# Reading a nanobody interface on a TfoX domain

The starting design is a 115-residue nanobody that sits against a TfoX N-terminal domain-containing protein from Microbacteriaceae, using both its CDR3 loop and its framework. Every structure and binding outcome here comes from computation, and none from measurement.

Target sequence: MAKPHPDRERALERLTEVAAVLERPDVTMRRMFGSEGLAVRGKLFAFASTAGDLVVKLPEQRIGELGLDPMVMRGRPMREWAVVPYDAGEERWRTIAGEAYAFVDSISP

Starting nanobody: QLQLVESGGGLVQAGGSMRLSCAASRNIANYLMGWHRQAPGKQRELVAKIDGGGTSYADSVKGRFTISRDNTKNTVYLQMNSLKVEDTAVYYCAALDFRLAEEYWGQGTQVTVSS

A model of the two together, with the target as the first chain:
Amino acid sequence: MAKPHPDRERALERLTEVAAVLERPDVTMRRMFGSEGLAVRGKLFAFASTAGDLVVKLPEQRIGELGLDPMVMRGRPMREWAVVPYDAGEERWRTIAGEAYAFVDSISP
Amino acid sequence: QLQLVESGGGLVQAGGSMRLSCAASRNIANYLMGWHRQAPGKQRELVAKIDGGGTSYADSVKGRFTISRDNTKNTVYLQMNSLKVEDTAVYYCAALDFRLAEEYWGQGTQVTVSS
């Protein structure tokens, strides 16, 4: 059994509250690779990282406008995934997750 | 659509070794890749994952299992050493494509460890 990370657990609690406030019937919780995330029509738009931050899918330009750092994978920044620190607060998580929902919903067929 | 096909499972005695392979139908360089397993009557659990930042393992397999990949062959491997009866499970290869926000799963391969 994998050990829970305290930072991941608190991030998951917050993500669950964010999902409840979104009140979107087309949003589902998904579990993959030891993490939980939110999806619209089967496409991930947000998840809680093991470091306890929110990771969201947004247009590259919008990530820059919001002042967020891109998620880094294999030493390379991801063009459309950004990190929102836990310390940014629940209200900022809600706002940005809502933007991510709208973006991923808009590019889904 | 990415297709994943596992191979290399079978019967092995406790203390033995086995290598699982996961062949992908196209380039996997930009995917998060991993192995999960499901023992009878239990939930599927993450065993190992690999991305550009490194590898990660479940505590129950650390030091015994090694995940690796060969991008030129579009293949991910799970080397399993010092096998225990408790490792008996169906092992699934999984992939996550962050560009499309999509996940993919293989059909699984049975690993049975006998004492």

Numbering runs sequentially along each chain, without an antibody scheme. The binder's L32, H36, L46, K49, A94 and L96 surround target F33. In CDR3, F98 nestles among target F47, M71, M73, M78 and W81, while E102 and E103 form salt bridges with target K43 and R30, respectively.

Each mutant carries one replacement in the binder and is compared with the template, the best design so far.

## The methionine pocket and CDR2

Problem: What does F98R do at the tip of CDR3?

Solution: It is expected to hurt. Phenylalanine lies among the target's methionines and aromatic rings, and with arginine the binder cannot be placed reliably. Burying a charge in such greasy surroundings is probably costly.

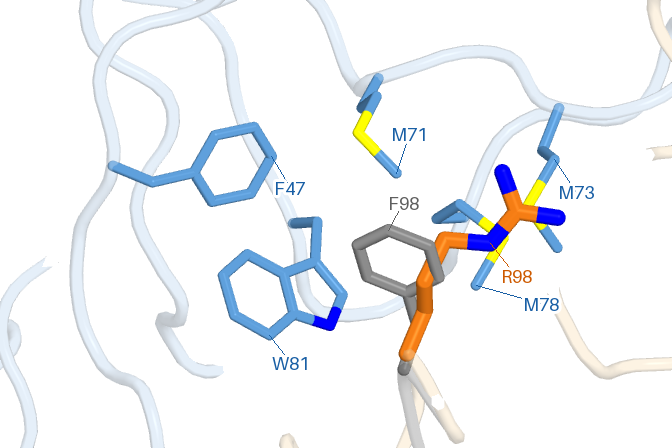
F98R overlaid on the template's pose, with the old side chain gray, the new one orange, and target F47, M71, M73, M78 and W81 blue. These views use one predicted model apiece and draw its polar contacts as dashes; the discussion ignores those that don't recur across predictions.

Problem: How does G52P fare in CDR2?

Solution: The mutant is predicted to bind more weakly. Glycine only brushes target R74, and the proline version has no dependable pose. The loop may need a backbone shape that proline's ring forbids.

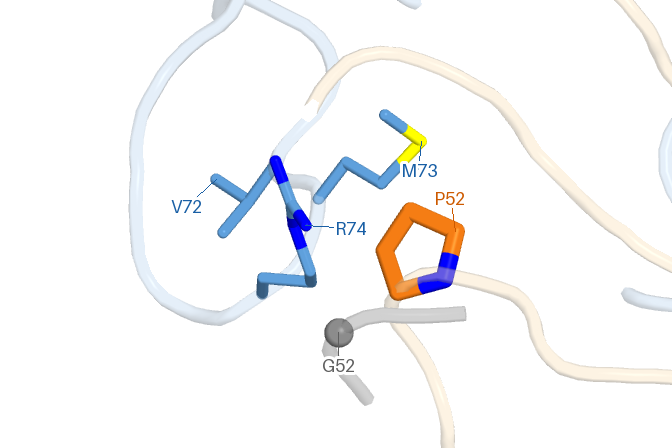
G52P overlaid on the template's pose, near target V72, M73 and R74.

Problem: What happens with S56D, farther along CDR2?

Solution: This is expected to help a great deal. Serine has no lasting contact, whereas aspartate forms a salt bridge with target R74, and that charge pairing plausibly drives the gain. Binder E102 also settles against target K43. S56D joins the template.

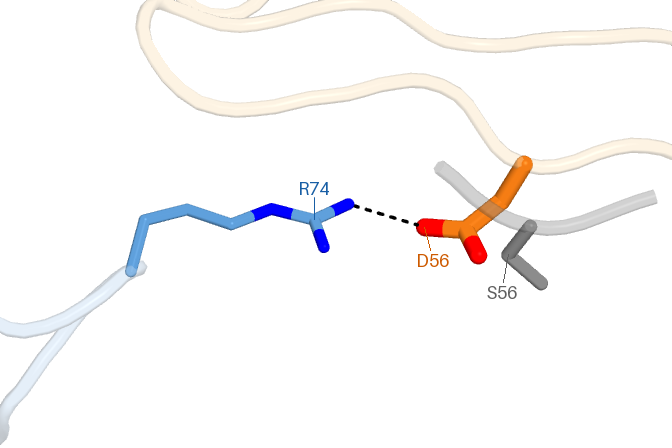
S56D beside target R74.

## Around target F33 and R74

Problem: What follows from G34Q in CDR1?

Solution: Predicted binding is much weaker. Glycine just grazes target F33, and glutamine leaves the binder's placement uncertain. A side chain here probably takes space that the target's ring needs.

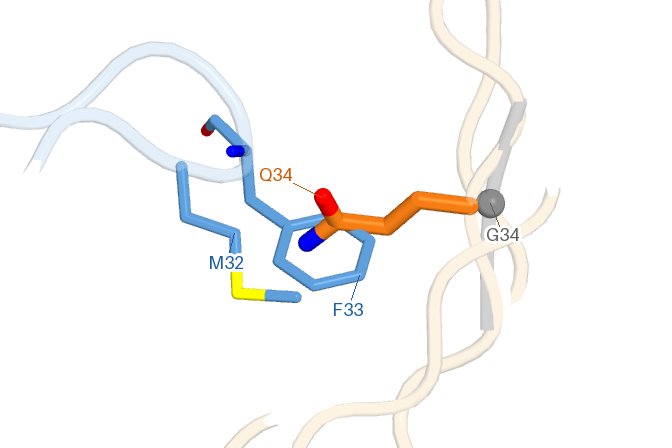
G34Q overlaid on the template's pose, with target M32 and F33.

Problem: Does T55Y in CDR2 change anything?

Solution: It is expected to hurt. Threonine and tyrosine both make only glancing contact with target R74, so the contacts do not explain the loss.

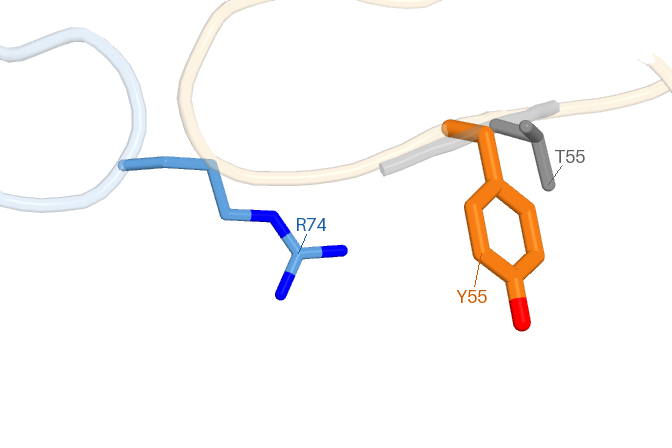
T55Y near target R74.

Problem: What about Y57F, which removes a hydroxyl from CDR2?

Solution: Predicted binding is about the same. Neither ring keeps in contact with the target, so the hydroxyl seems to matter little there. The template retains Y57.

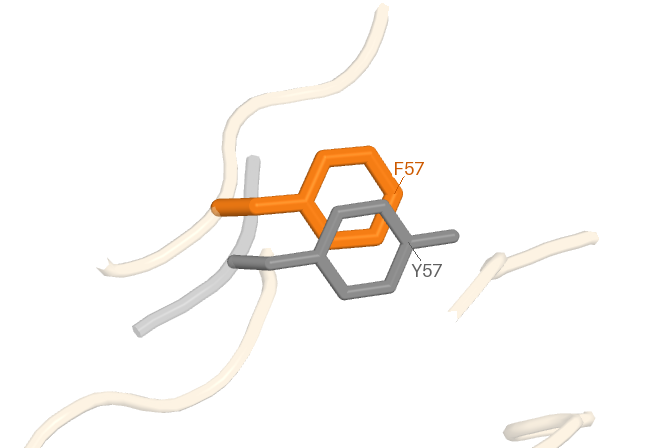
Y57F, with no target residue close enough to draw.

Problem: How does CDR2 respond to G53S?

Solution: No real change is expected. Glycine's faint contact with target R74 disappears with serine, suggesting that it contributes little. G53 stays.

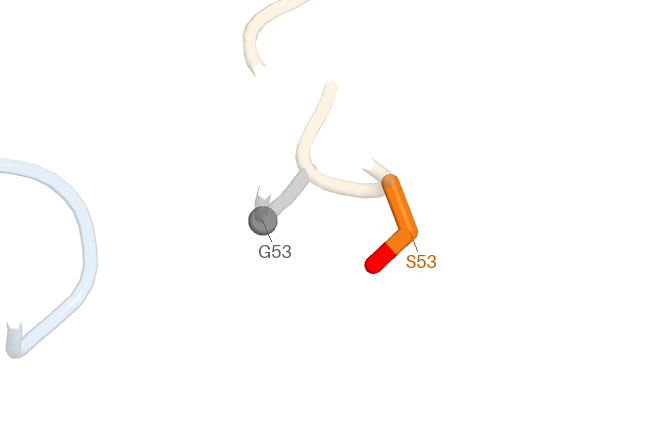
G53S, with the template overlaid on the mutant's pose and no target residue close enough to draw.

## The methionine pocket and its rim

Problem: What does F98Y do by adding a hydroxyl to the CDR3 ring?

Solution: The mutant is predicted to bind far more weakly. F98 touches five hydrophobic target residues and makes a backbone hydrogen bond with target W81, but tyrosine yields no trustworthy pose. Its hydroxyl may lack room or a polar partner.

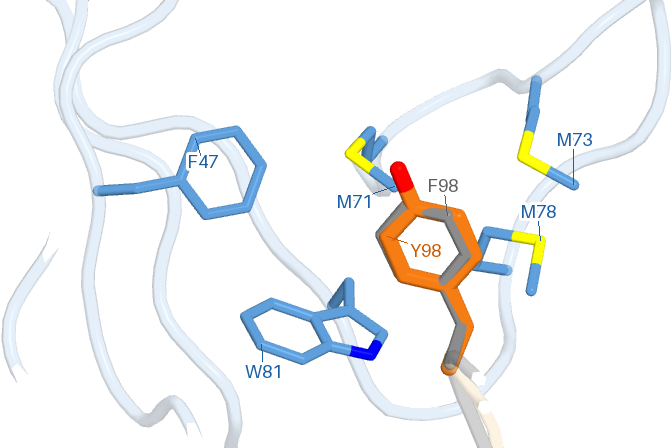
F98Y among target F47, M71, M73, M78 and W81.

Problem: What comes of D51Q in CDR2?

Solution: It is expected to be roughly neutral. Aspartate's salt bridge with target R74 gives way to glutamine resting on target M73, perhaps an even trade. The template is unchanged.

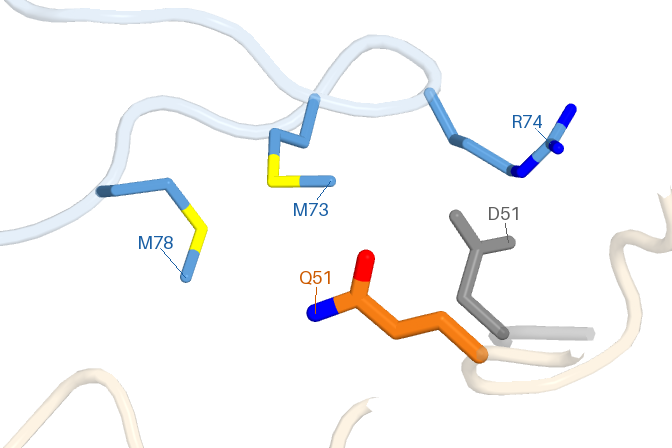
D51Q beside target M73, R74 and M78.

Problem: And D51F, at the same position?

Solution: This mutant is predicted to bind more tightly. It also gives up the salt bridge, but phenylalanine reaches both M73 and M78 on the target. Aromatic rings pair well with methionine, which likely more than repays the loss. D51F is carried forward.

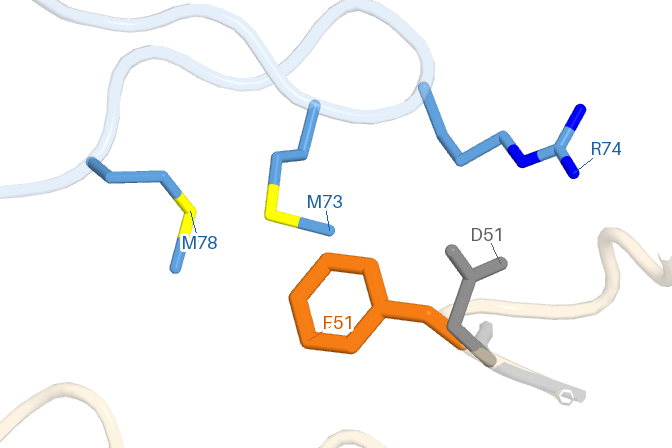
D51F beside target M73, R74 and M78.

## The hydrophobic contacts of CDR1 and CDR3

Problem: How does L96M fare in CDR3?

Solution: Predicted binding holds steady. Methionine covers target F33 and L44 just as leucine does, so either greasy chain seems to serve. Binder F98 regains a contact with target F47 that the current template lacks, without evident benefit. L96 stays.

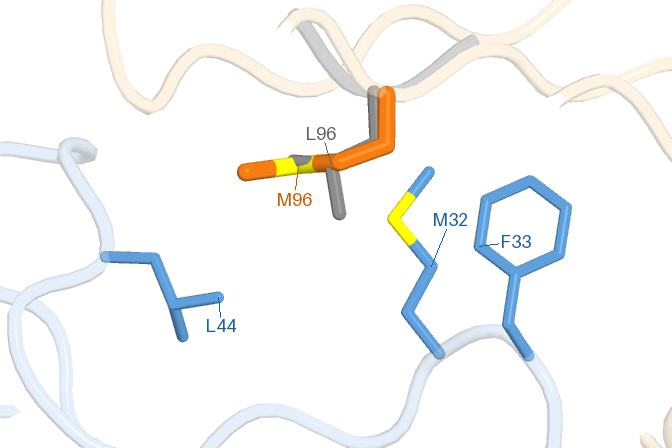
L96M with target M32, F33 and L44.

Problem: What is the effect of L32W in CDR1?

Solution: It is expected to hurt badly. Leucine lines the cradle for target F33, and with tryptophan no convincing pose emerges. The double ring probably overfills the space.

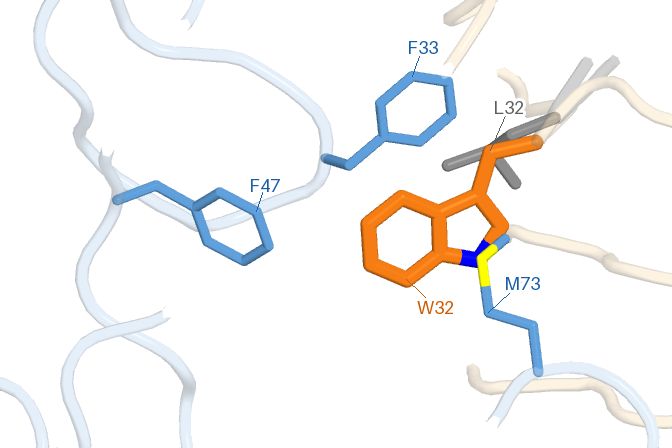
L32W overlaid on the template's pose, with target F33, F47 and M73.

Problem: What about tryptophan in CDR3, as F98W?

Solution: Weaker binding is predicted. Tryptophan keeps phenylalanine's contacts, reaches target F47 and adds a backbone hydrogen bond with target K57, while binder A101 loses touch with target W81. The larger ring may nudge the loop aside, so extra contacts need not mean a better fit.

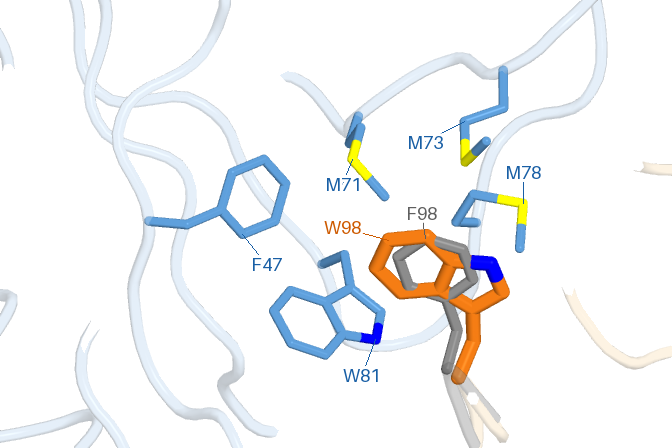
F98W among target F47, M71, M73, M78 and W81.

## The target's strands and methionine loop

Problem: What does E102D do to CDR3's hold on the target?

Solution: The replacement is expected to hurt. Aspartate preserves the salt bridge with target K43 but loses glutamate's packing against it, suggesting that length matters alongside charge. Binder D56 also loses its bridge to target R74, and binder A101 its contact with target W81.

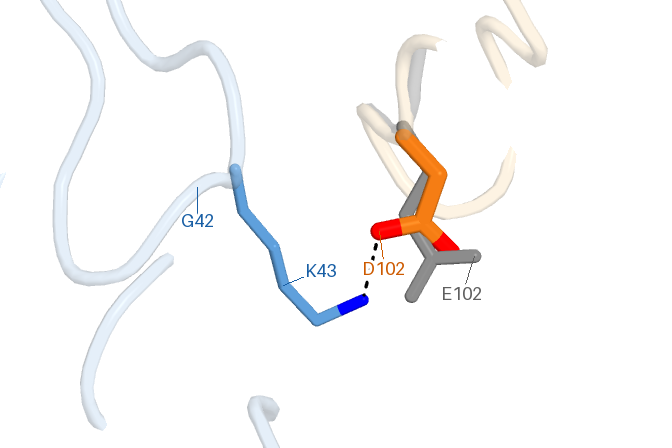
E102D beside target G42 and K43.

Problem: Back in CDR2, how does F51G compare?

Solution: It is predicted to bind much more weakly. Glycine cannot cover target M73 and M78, and may loosen the loop as well. Binder D56 and A101 part from target R74 and W81, respectively, and a new hydrogen bond from binder K49 to target F33's backbone apparently fails to compensate.

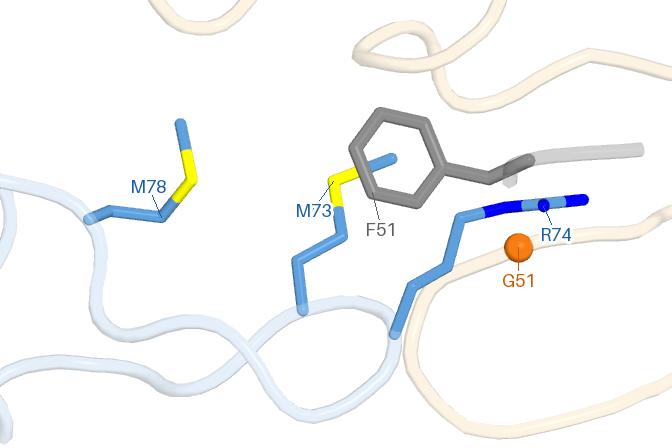
F51G near target M73, R74 and M78.

Problem: What happens when E103M removes a charge from CDR3?

Solution: It is expected to help. The salt bridge with target R30 goes, but methionine still lies against target R30 and M32 and now reaches L44 too. This patch seems to prefer a flexible, nonpolar partner. Although binder A101 loses contact with target W81, E103M enters the template.

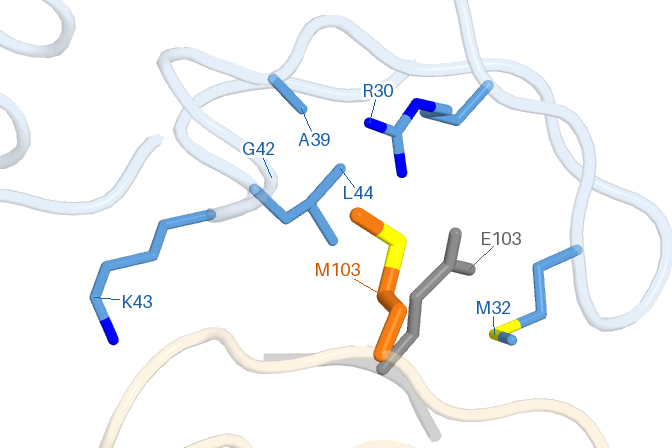
E103M with target R30, M32, A39, G42, K43 and L44.

Problem: How does methionine do in the pocket, as F98M?

Solution: The mutant is predicted to bind more weakly. Methionine keeps target M73, M78 and W81 but misses M71, while binder A101 regains target W81. A flexible chain probably fills this pocket less well than a flat ring.

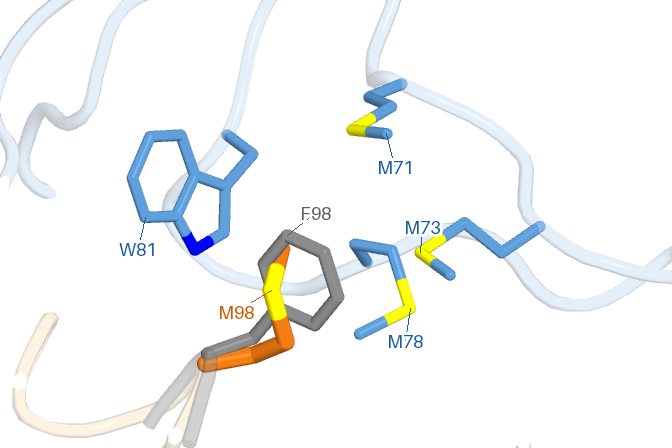
F98M among target M71, M73, M78 and W81.

Problem: What does Y104P do at the base of CDR3?

Solution: It is expected to hurt. Both residues merely skim target M32, but binder T55 loses a backbone hydrogen bond with target R74, and binder E102 its packing against target K43. Proline may alter the backbone and shift how the nanobody sits.

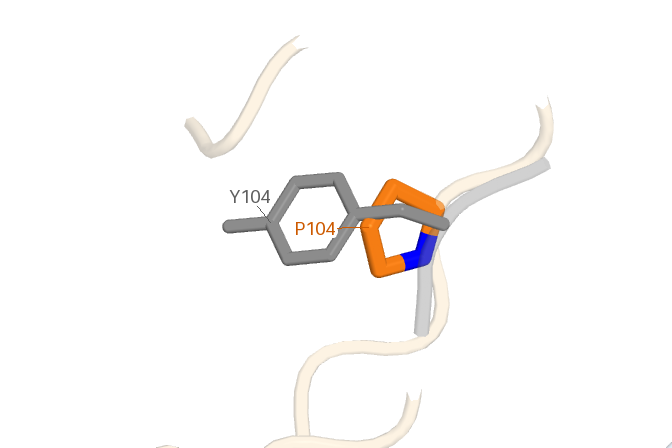
Y104P, with no target residue close enough to draw.

## The whole interface

The best design in this series combines S56D, D51F and E103M. It is predicted to bind far more tightly than the start, and its interface is modelled with confidence.

Final nanobody: QLQLVESGGGLVQAGGSMRLSCAASRNIANYLMGWHRQAPGKQRELVAKIFGGGTDYADSVKGRFTISRDNTKNTVYLQMNSLKVEDTAVYYCAALDFRLAEMYWGQGTQVTVSS

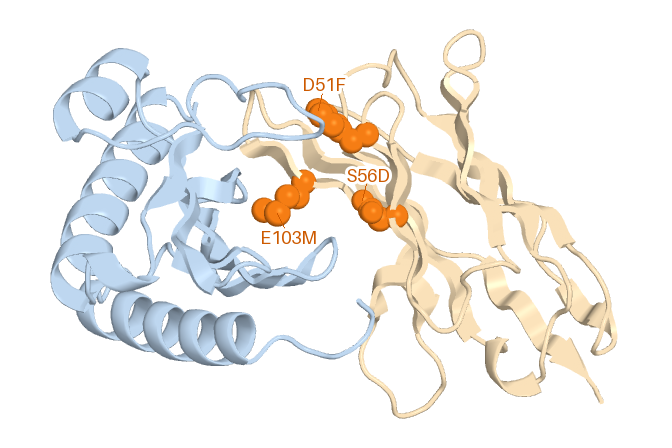
The final complex, with the target pale blue, the binder pale orange, and the side chains from D51F, S56D and E103M as orange spheres.

The predictions favor a binder that cradles target F33 and fills the methionine pocket. The cradle uses binder L32, H36, L46, K49, A94 and L96, with glycine at 34 apparently leaving room and methionine tolerated at 96. In the pocket, phenylalanine at binder position 98 outranks arginine, tyrosine, tryptophan and methionine, while another phenylalanine at 51 covers target M73 and M78.

Around that core, the predictions favor aspartate at 56 for target R74, glutamate at 102 for target K43, and methionine at 103 for target R30, M32 and L44. Backbone hydrogen bonds link binder T55, F98, R99 and A101 to the target. The changes to avoid are added bulk at binder positions 32, 34 and 55, proline at 52 and 104, a shorter acid at 102, and loss of the side chain at 51.